The starting design was a 65-residue, three-helix minibinder that lay with its first and third helices against the endoribonuclease MazF from Bacillaceae. All structures and binding outcomes described here were computational predictions, and none was measured.

Target sequence: MTYKAKQGDIIYLDFNPQKGREQRERRPAIIVSNNFFNQLSNLALVCPISNVNSDFPLNVILDKHTKTKGSVLCQHLKSLDLFERNASFIERIPDHLMQEVLNIIHSEF

Starting binder sequence: MAESPRERLYRRFRALYDRLGESDDPKVREAKRRMEAALRQYRRGEIGTREFLRKMLRAFEAIDN

Folding the sequences together gives this model.
């Protein structure tokens, strides 16, 4: 049974697998790409979630609305193959926070 | 020598564009127009990776989930 990426899912995955002396750190991220893109491409566009830089103005704080703690790093949009990264589902973000994330992503040029 | 990360990303999204094929759906046609513009800009170095991915995200928003 394979995880199927859906917009608004908070997932856990292997970030920055490096060749040689690989540091495989499982970290949370949010899927911002829509379901049509995810299914067609077998990829997802994601933003990492981190405790670092919580005061940065382009981050969205996940404080009391989710089990996942930290801030969405909206300016760190990445394209990832979720199967290669061993992605697993954590929870869904509330819709109003997802809209805030998308608004911030689209406001950067 | 190896393909750069930038060239690899372009190739992946170019392939995705081709997989959409021809469609009579105006939402898909609009998405393809936006993708084509972004692919051209990215290949020419006119935009960076973050802006490219943002444009791809926006292009697919014309196509509902």
């Amino acid at each position: 049974m394979t995880y199927k990426a859906k917009q608004g899912d908070i997932i856990y995955l292997d970030f920055n697998p490096q060749k040689g002396r690989e540091q495989r750190e499982r970290r949370p991220a949010i899927i911002v790409s829509n379901n049509f893109f995810n299914q067609l491409s077998n990829l997802a566009l994601v933003c990492p979630i981190s405790n670092v830089n919580s005061d940065f103005p382009l981050n969205v704080i996940l404080d009391k609305h989710t089990k996942t703690k930290g801030s969405v790093l909206c300016q760190h949009l990445k394209s990832l193959d979720l199967f290669e990264r061993n992605a697993s589902f954590i929870e869904r973000i509330p819709d109003h926070l997802m809209q805030e994330v998308l608004n911030i992503i689209h406001s950067e040029f | 020598m190896a393909e750069s990360p930038r060239e690899r990303l372009y190739r992946r999204f170019r392939a995705l564009y081709d997989r959409l094929g021809e469609s009579d759906d105006p939402k898909v046609r609009e998405a393809k127009r936006r993708m084509e513009a972004a692919l051209r800009q990215y290949r020419r170095g006119e935009i960076g990776t973050r802006e490219f991915l943002r444009k791809m995200l926006r292009a697919f928003e014309a196509i509902d989930n």

On binder helix 1, F13, L16 and L20 covered a hydrophobic patch formed by target F36, F37 and L40, and R19 hydrogen-bonded to the backbone of target L40. On helix 3, L53 rested on target L77, K78 and S79, L57 sat among target V32, S33, L45, I105 and H106, and F60 met target F36 and F37. The binder's C-terminal tail ran along target N34 to F36. All swaps below were in the binder.

The first design, R34I+R50Q+M56I, outperformed the start in silico and became the current lead. On helix 3, R50 had contacted target Q75 and bonded to its backbone, whereas the shorter Q50 lay against target H76 and L77 and bonded to the L77 backbone. I56 reached target F37, where methionine had made no lasting contact, and binder F60 picked up target L40. Position 34, on helix 2, stayed off the interface. The relocated hydrogen bond and the added hydrophobic packing were both plausible contributors, but their effects could not be separated.

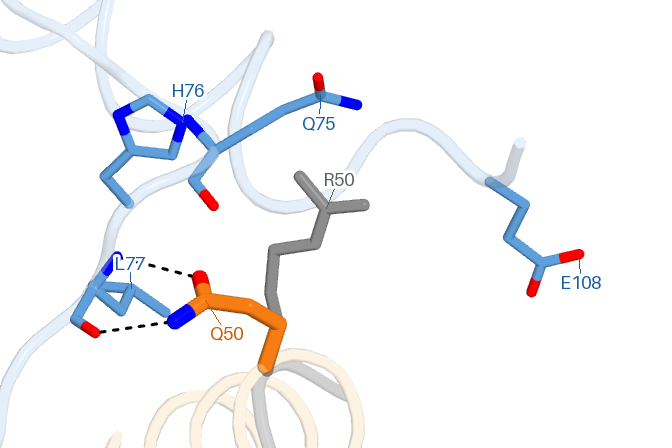
R50Q near target Q75, H76 and L77, with the old side chain in gray, the new one in orange and target residues in blue. Only one of the repeated predictions is pictured each time, with dashes for its possible hydrogen bonds; some don't hold up in repeat predictions, and the text doesn't count them.

D64M gave a poorer predicted binder than the current lead and was dropped. In the tail, aspartate had only grazed target N34 and F36, while methionine settled against both. Binder E61 also switched its hydrogen bond from target H106 to Q7. The larger side chain may have shifted the end of the binder, so that closer local contact brought no overall benefit.

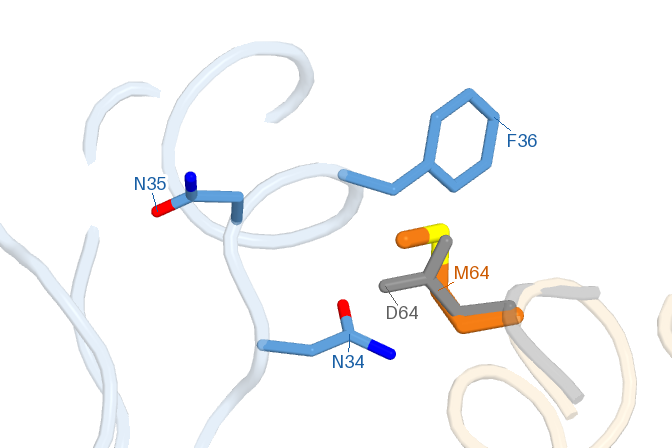
D64M beside target N34, N35 and F36.

The predicted effect of R19K was neutral, and the lead kept its arginine. Lysine preserved the hydrogen bond from helix 1 to the target L40 backbone and also leaned on that residue. Either long, positively charged donor apparently served here.

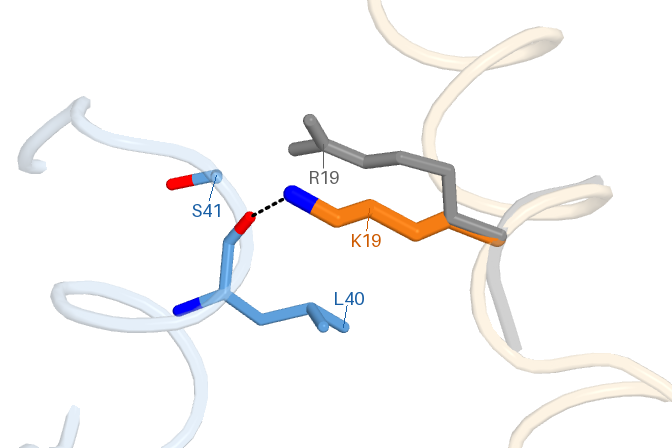
R19K with target L40 and S41.

E36A left predicted binding essentially unchanged and was not retained. Neither glutamate nor alanine at this helix 2 position engaged the target, consistent with the lack of response to removing the charge.

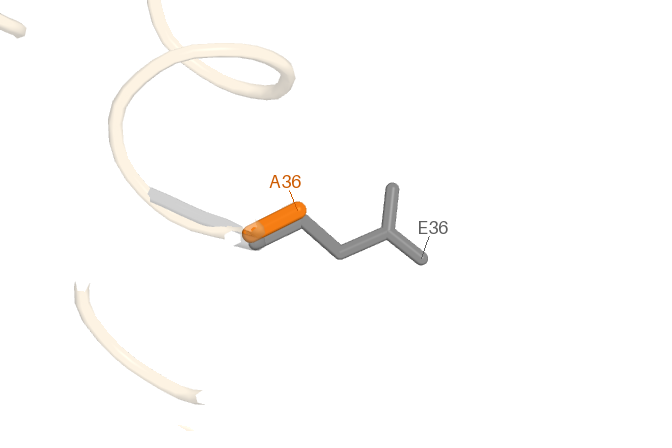
E36A on the binder, with no target residue near enough to be drawn.

With R12E+M35Q, the predicted effect was positive, and both swaps entered the lead. On helix 1, R12 had merely brushed target L43 and D81, whereas E12 rested against L43. Binder R8 gained a salt bridge to target E84, although L16 lost touch with target S41. Position 35, on helix 2, had no stable target contact in either form. A glutamate one turn from R8 might have helped orient that arginine, but neither swap was tested alone.

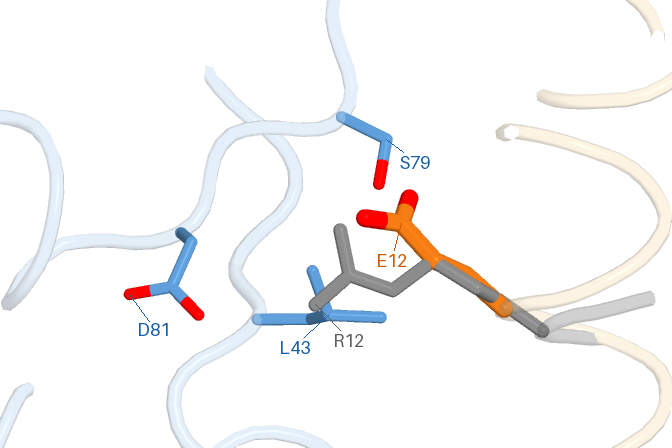
R12E near target L43, S79 and D81.

L57Q underperformed the current lead in silico by a wide margin and was discarded. Leucine had projected from helix 3 into the largely nonpolar site lined by target V32, S33, L45, I105 and H106. The variant could not be placed reliably on the target, so its contacts were unknown. Burying a polar amide there probably cost hydrogen bonds to water that the site could not replace.

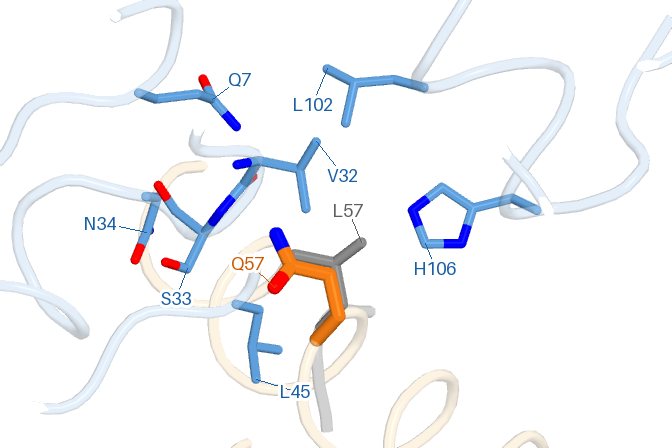
L57Q superimposed on the earlier design's pose, among target V32, S33, L45 and H106.

The design carrying L20F+L57Y+N65Y was a far poorer predicted binder, and the lead stood. F20 kept leucine's contacts with target F36 and L40, and Y65 lay on F36, which asparagine had only skimmed. Y57 retained target V32 and I105 but lost S33, L45 and H106, while binder R54 and R58 came away from target I105 and H106, respectively. These losses suggested that tyrosine was too bulky for the leucine site and displaced helix 3, although the other swaps may have contributed.

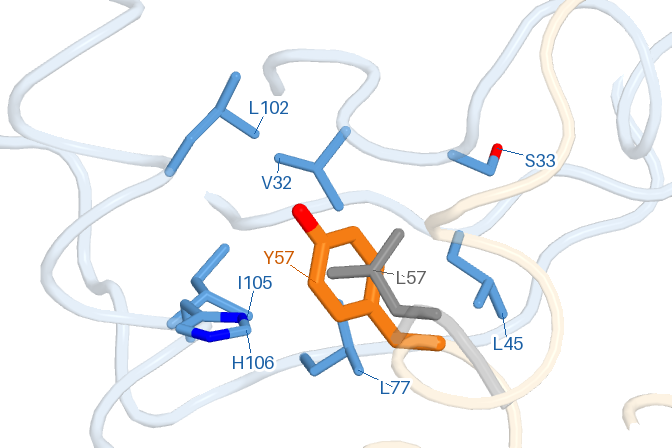
L57Y with target V32, S33, L45, I105 and H106.

R19F+L53M had a strongly negative predicted effect and was not carried forward. No dependable binding arrangement emerged. Phenylalanine could not supply the side-chain hydrogen bond that R19 had made to the target L40 backbone, and flexible methionine may have fitted target L77 and K78 less well than branched leucine. Either change, or both, could have been responsible.

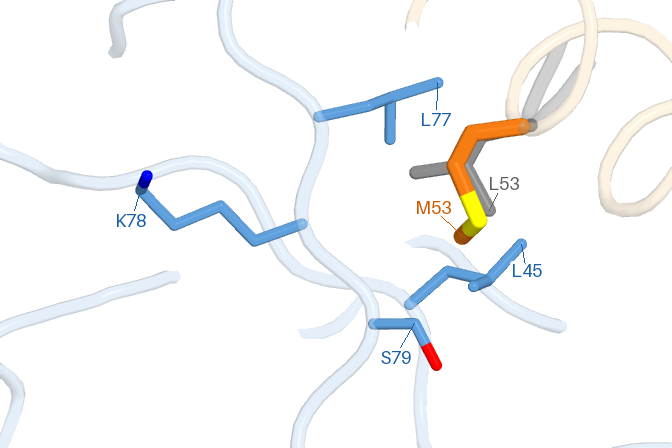
L53M overlaid on the earlier design's pose, near target L45, L77, K78 and S79.

D64G performed on a par with the current lead in silico and was not adopted. Aspartate's glancing contact with target F36 gave way to a hydrogen bond from the glycine backbone to target N34. The side chain thus seemed dispensable, and the added flexibility of glycine may have offset any benefit from the new bond.

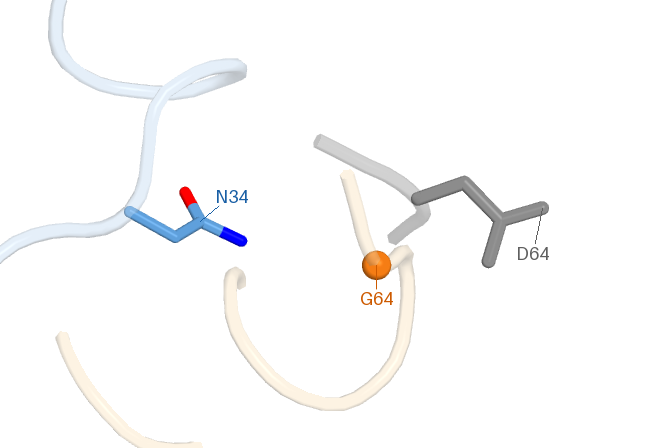
D64G next to target N34.

F13H produced a better predicted binder, which became the current lead. On helix 1, histidine kept phenylalanine's contacts with target F37 and S79, extended to L43 and formed a hydrogen bond to S79. Binder I56 also gained contact with target L45. As the only swap, F13H accounted for the improvement, probably because a flat ring with polar nitrogens suited a site where hydrophobic residues bordered a serine.

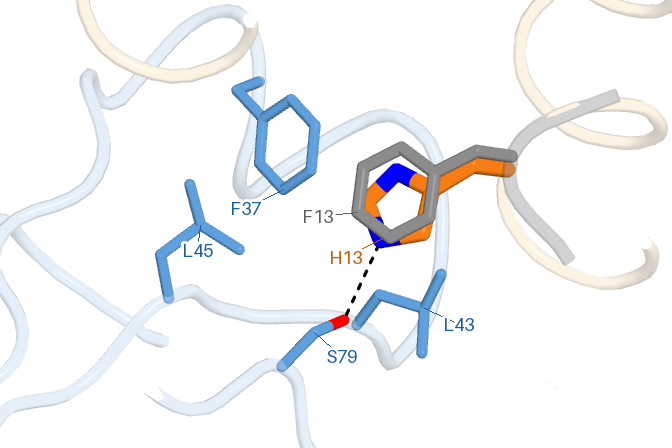
F13H among target F37, L43, L45 and S79.

The combination R8K+V28N+I56E underperformed in silico and was set aside. K8 scarcely reached target E84, with which arginine had formed a salt bridge. On helix 2, N28 lost valine's contact with target F36, and on helix 3, E56 kept target F37 but lost L45. Binder F60 gained target L40, but H13 parted from target L43, and the tail lost hydrogen bonds from I63 to target N34 and from N65 to target Q7. The missing salt bridge and the polar groups facing hydrophobic surface were each plausible causes.

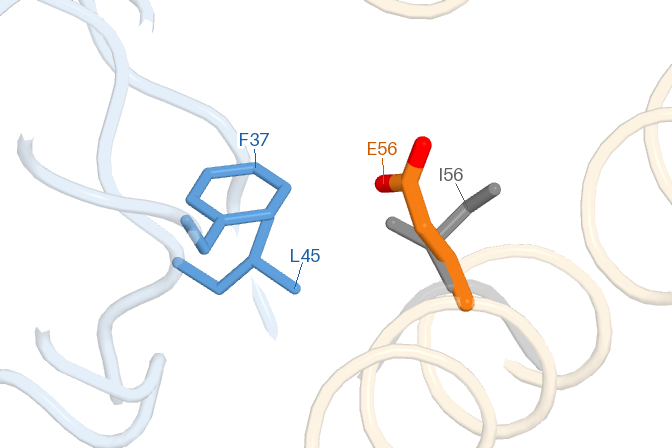
I56E beside target F37 and L45.

For R8K+L9H, the predicted effect was large and negative, leaving the lead unchanged. Near the start of helix 1, R8 had paired with target E84, and L9 had made only marginal contact with target S79. The variant's position on the target was too uncertain for its contacts to be read. A weaker salt bridge or disturbed packing around position 9 might have explained the result, but neither was isolated.

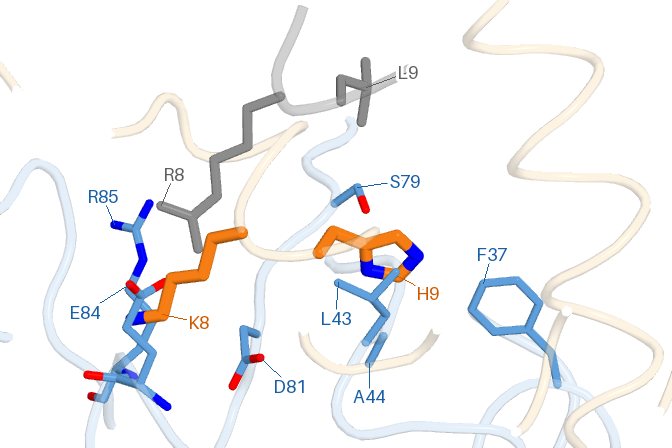
R8K+L9H placed on the earlier design's pose, near target L43, S79, D81 and E84.

H13F+R19K+N65Q was a poorer predicted binder and was not kept. Restoring phenylalanine removed the hydrogen bond to target S79 and the contact with L43. In the tail, N65 had bonded to target Q7, N34 and the N35 backbone, whereas the longer Q65 found no stable partner. K19 still bonded to the target L40 backbone. Binder F60 gained target L40, while V28 and I56 lost target F36 and L45, respectively. The earlier single swaps implicated H13F more than R19K, with the detached tail residue a possible further cost.

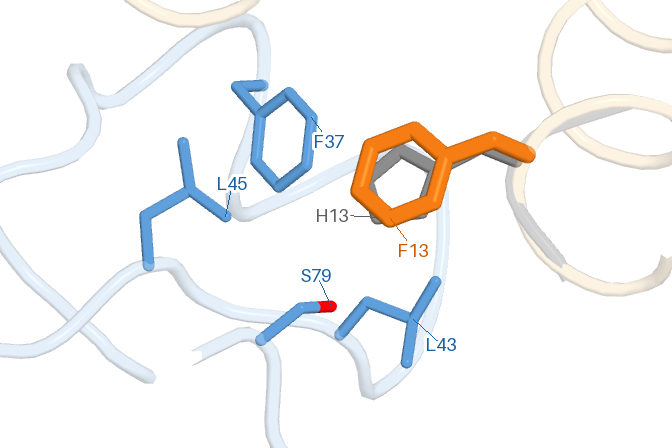
H13F with target F37, L43, L45 and S79.

Q50N made no appreciable difference to predicted binding, so glutamine stayed. The shorter amide left target H76 and L77 and bonded to the backbone of Q75 instead. Binder R54 exchanged its packing against target I105 for a hydrogen bond to that residue's backbone. This edge of the interface appeared to accept alternative polar arrangements.

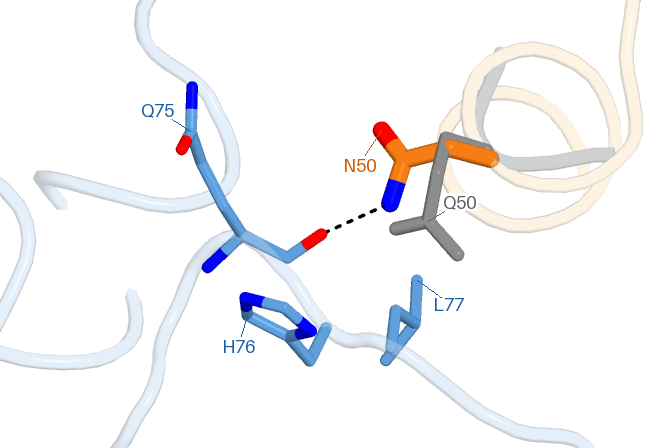
Q50N near target Q75, H76 and L77.

H13L+L16Y greatly underperformed the current lead in silico and was rejected. The complex could not be modelled with confidence. Leucine lacked the polar ring with which H13 could bond to target S79, and tyrosine may have crowded the space that L16 had filled against target F37 and L40. The share of each helix 1 swap remained unresolved.

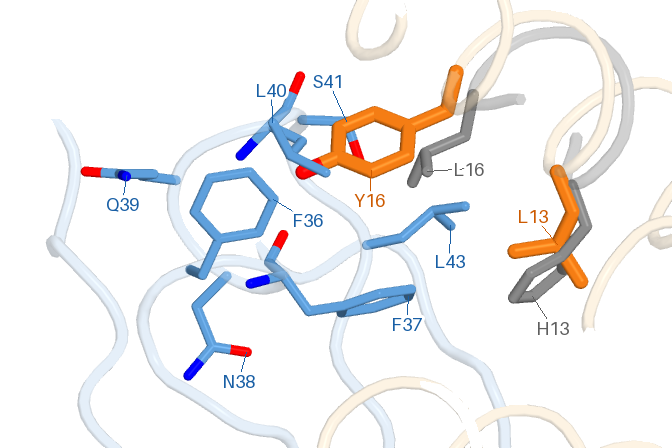
H13L+L16Y superimposed on the earlier design's pose, with target F36, F37, L40, S41 and L43.

The predicted effect of I63Q was negative, and isoleucine was retained. Glutamine still touched target F36, but the backbone hydrogen bond from position 63 to target N34 disappeared, as did the bond from binder N65 to target Q7. Binder V28 and I56 also lost target F36 and L45, while F60 and D64 gained target L40 and N34, respectively. A branched hydrophobic residue against the F36 ring probably helped hold the tail in register.

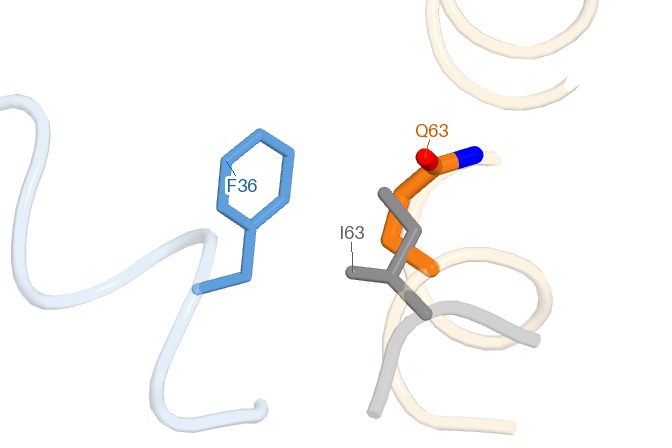
I63Q beside target F36.

E61I roughly matched the current lead in silico and was not taken forward. At the end of helix 3, isoleucine remained against target H106 without glutamate's hydrogen bond. Binder R58 lost its packing with H106, and F60 gained packing with target N34. The hydrogen bond from position 61 therefore seemed replaceable by nonpolar contact.

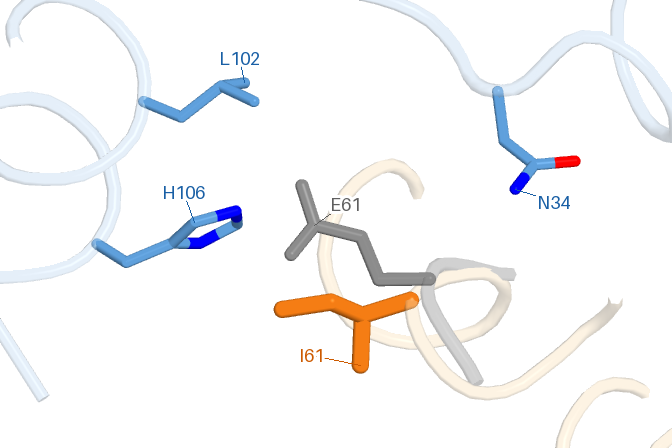
E61I near target N34, L102 and H106.

The best design overall was the lead established by F13H, which carried R12E+F13H+R34I+M35Q+R50Q+M56I. It was a far better predicted binder than the start, and its interface was modelled with confidence.

Final binder sequence: MAESPRERLYREHRALYDRLGESDDPKVREAKRIQEAALRQYRRGEIGTQEFLRKILRAFEAIDN

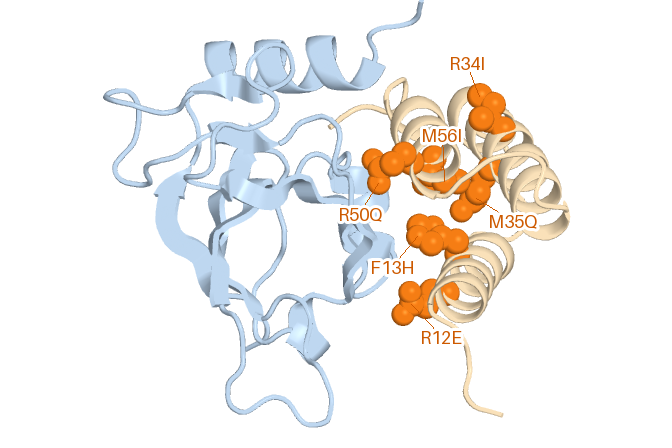
The whole final complex, with the target in pale blue, the binder in pale orange and side chains that differ from the start as orange spheres.

Taken together, the predictions favored a closely fitted hydrophobic center. Leucine at binder position 57, facing target V32, L45 and I105, had the clearest support, followed by isoleucine at position 63 against target F36. Binder L16, L20, V28, I56 and F60 covered the target's F36, F37 and L40 patch, and L53 lay along target L77 to S79, although none of these was varied alone. Around that center, the predictions preferred histidine to phenylalanine at position 13, where it both packed and bonded to target S79. The best design also paired R8 with target E84, offered side-chain hydrogen bonds from positions 19 and 50 to the target backbone, and tied N65 to target Q7, N34 and N35.

Lysine at binder position 19, alanine at 36, asparagine at 50, isoleucine at 61 and glycine at 64 were tolerated without predicted gain. The predictions argued against glutamine at 57 or 63 and methionine at 64. Less certainly, because these swaps came in combinations, they also disfavored tyrosine at 16 or 57, polar or charged residues at 28 and 56, and replacement of the arginine at 8.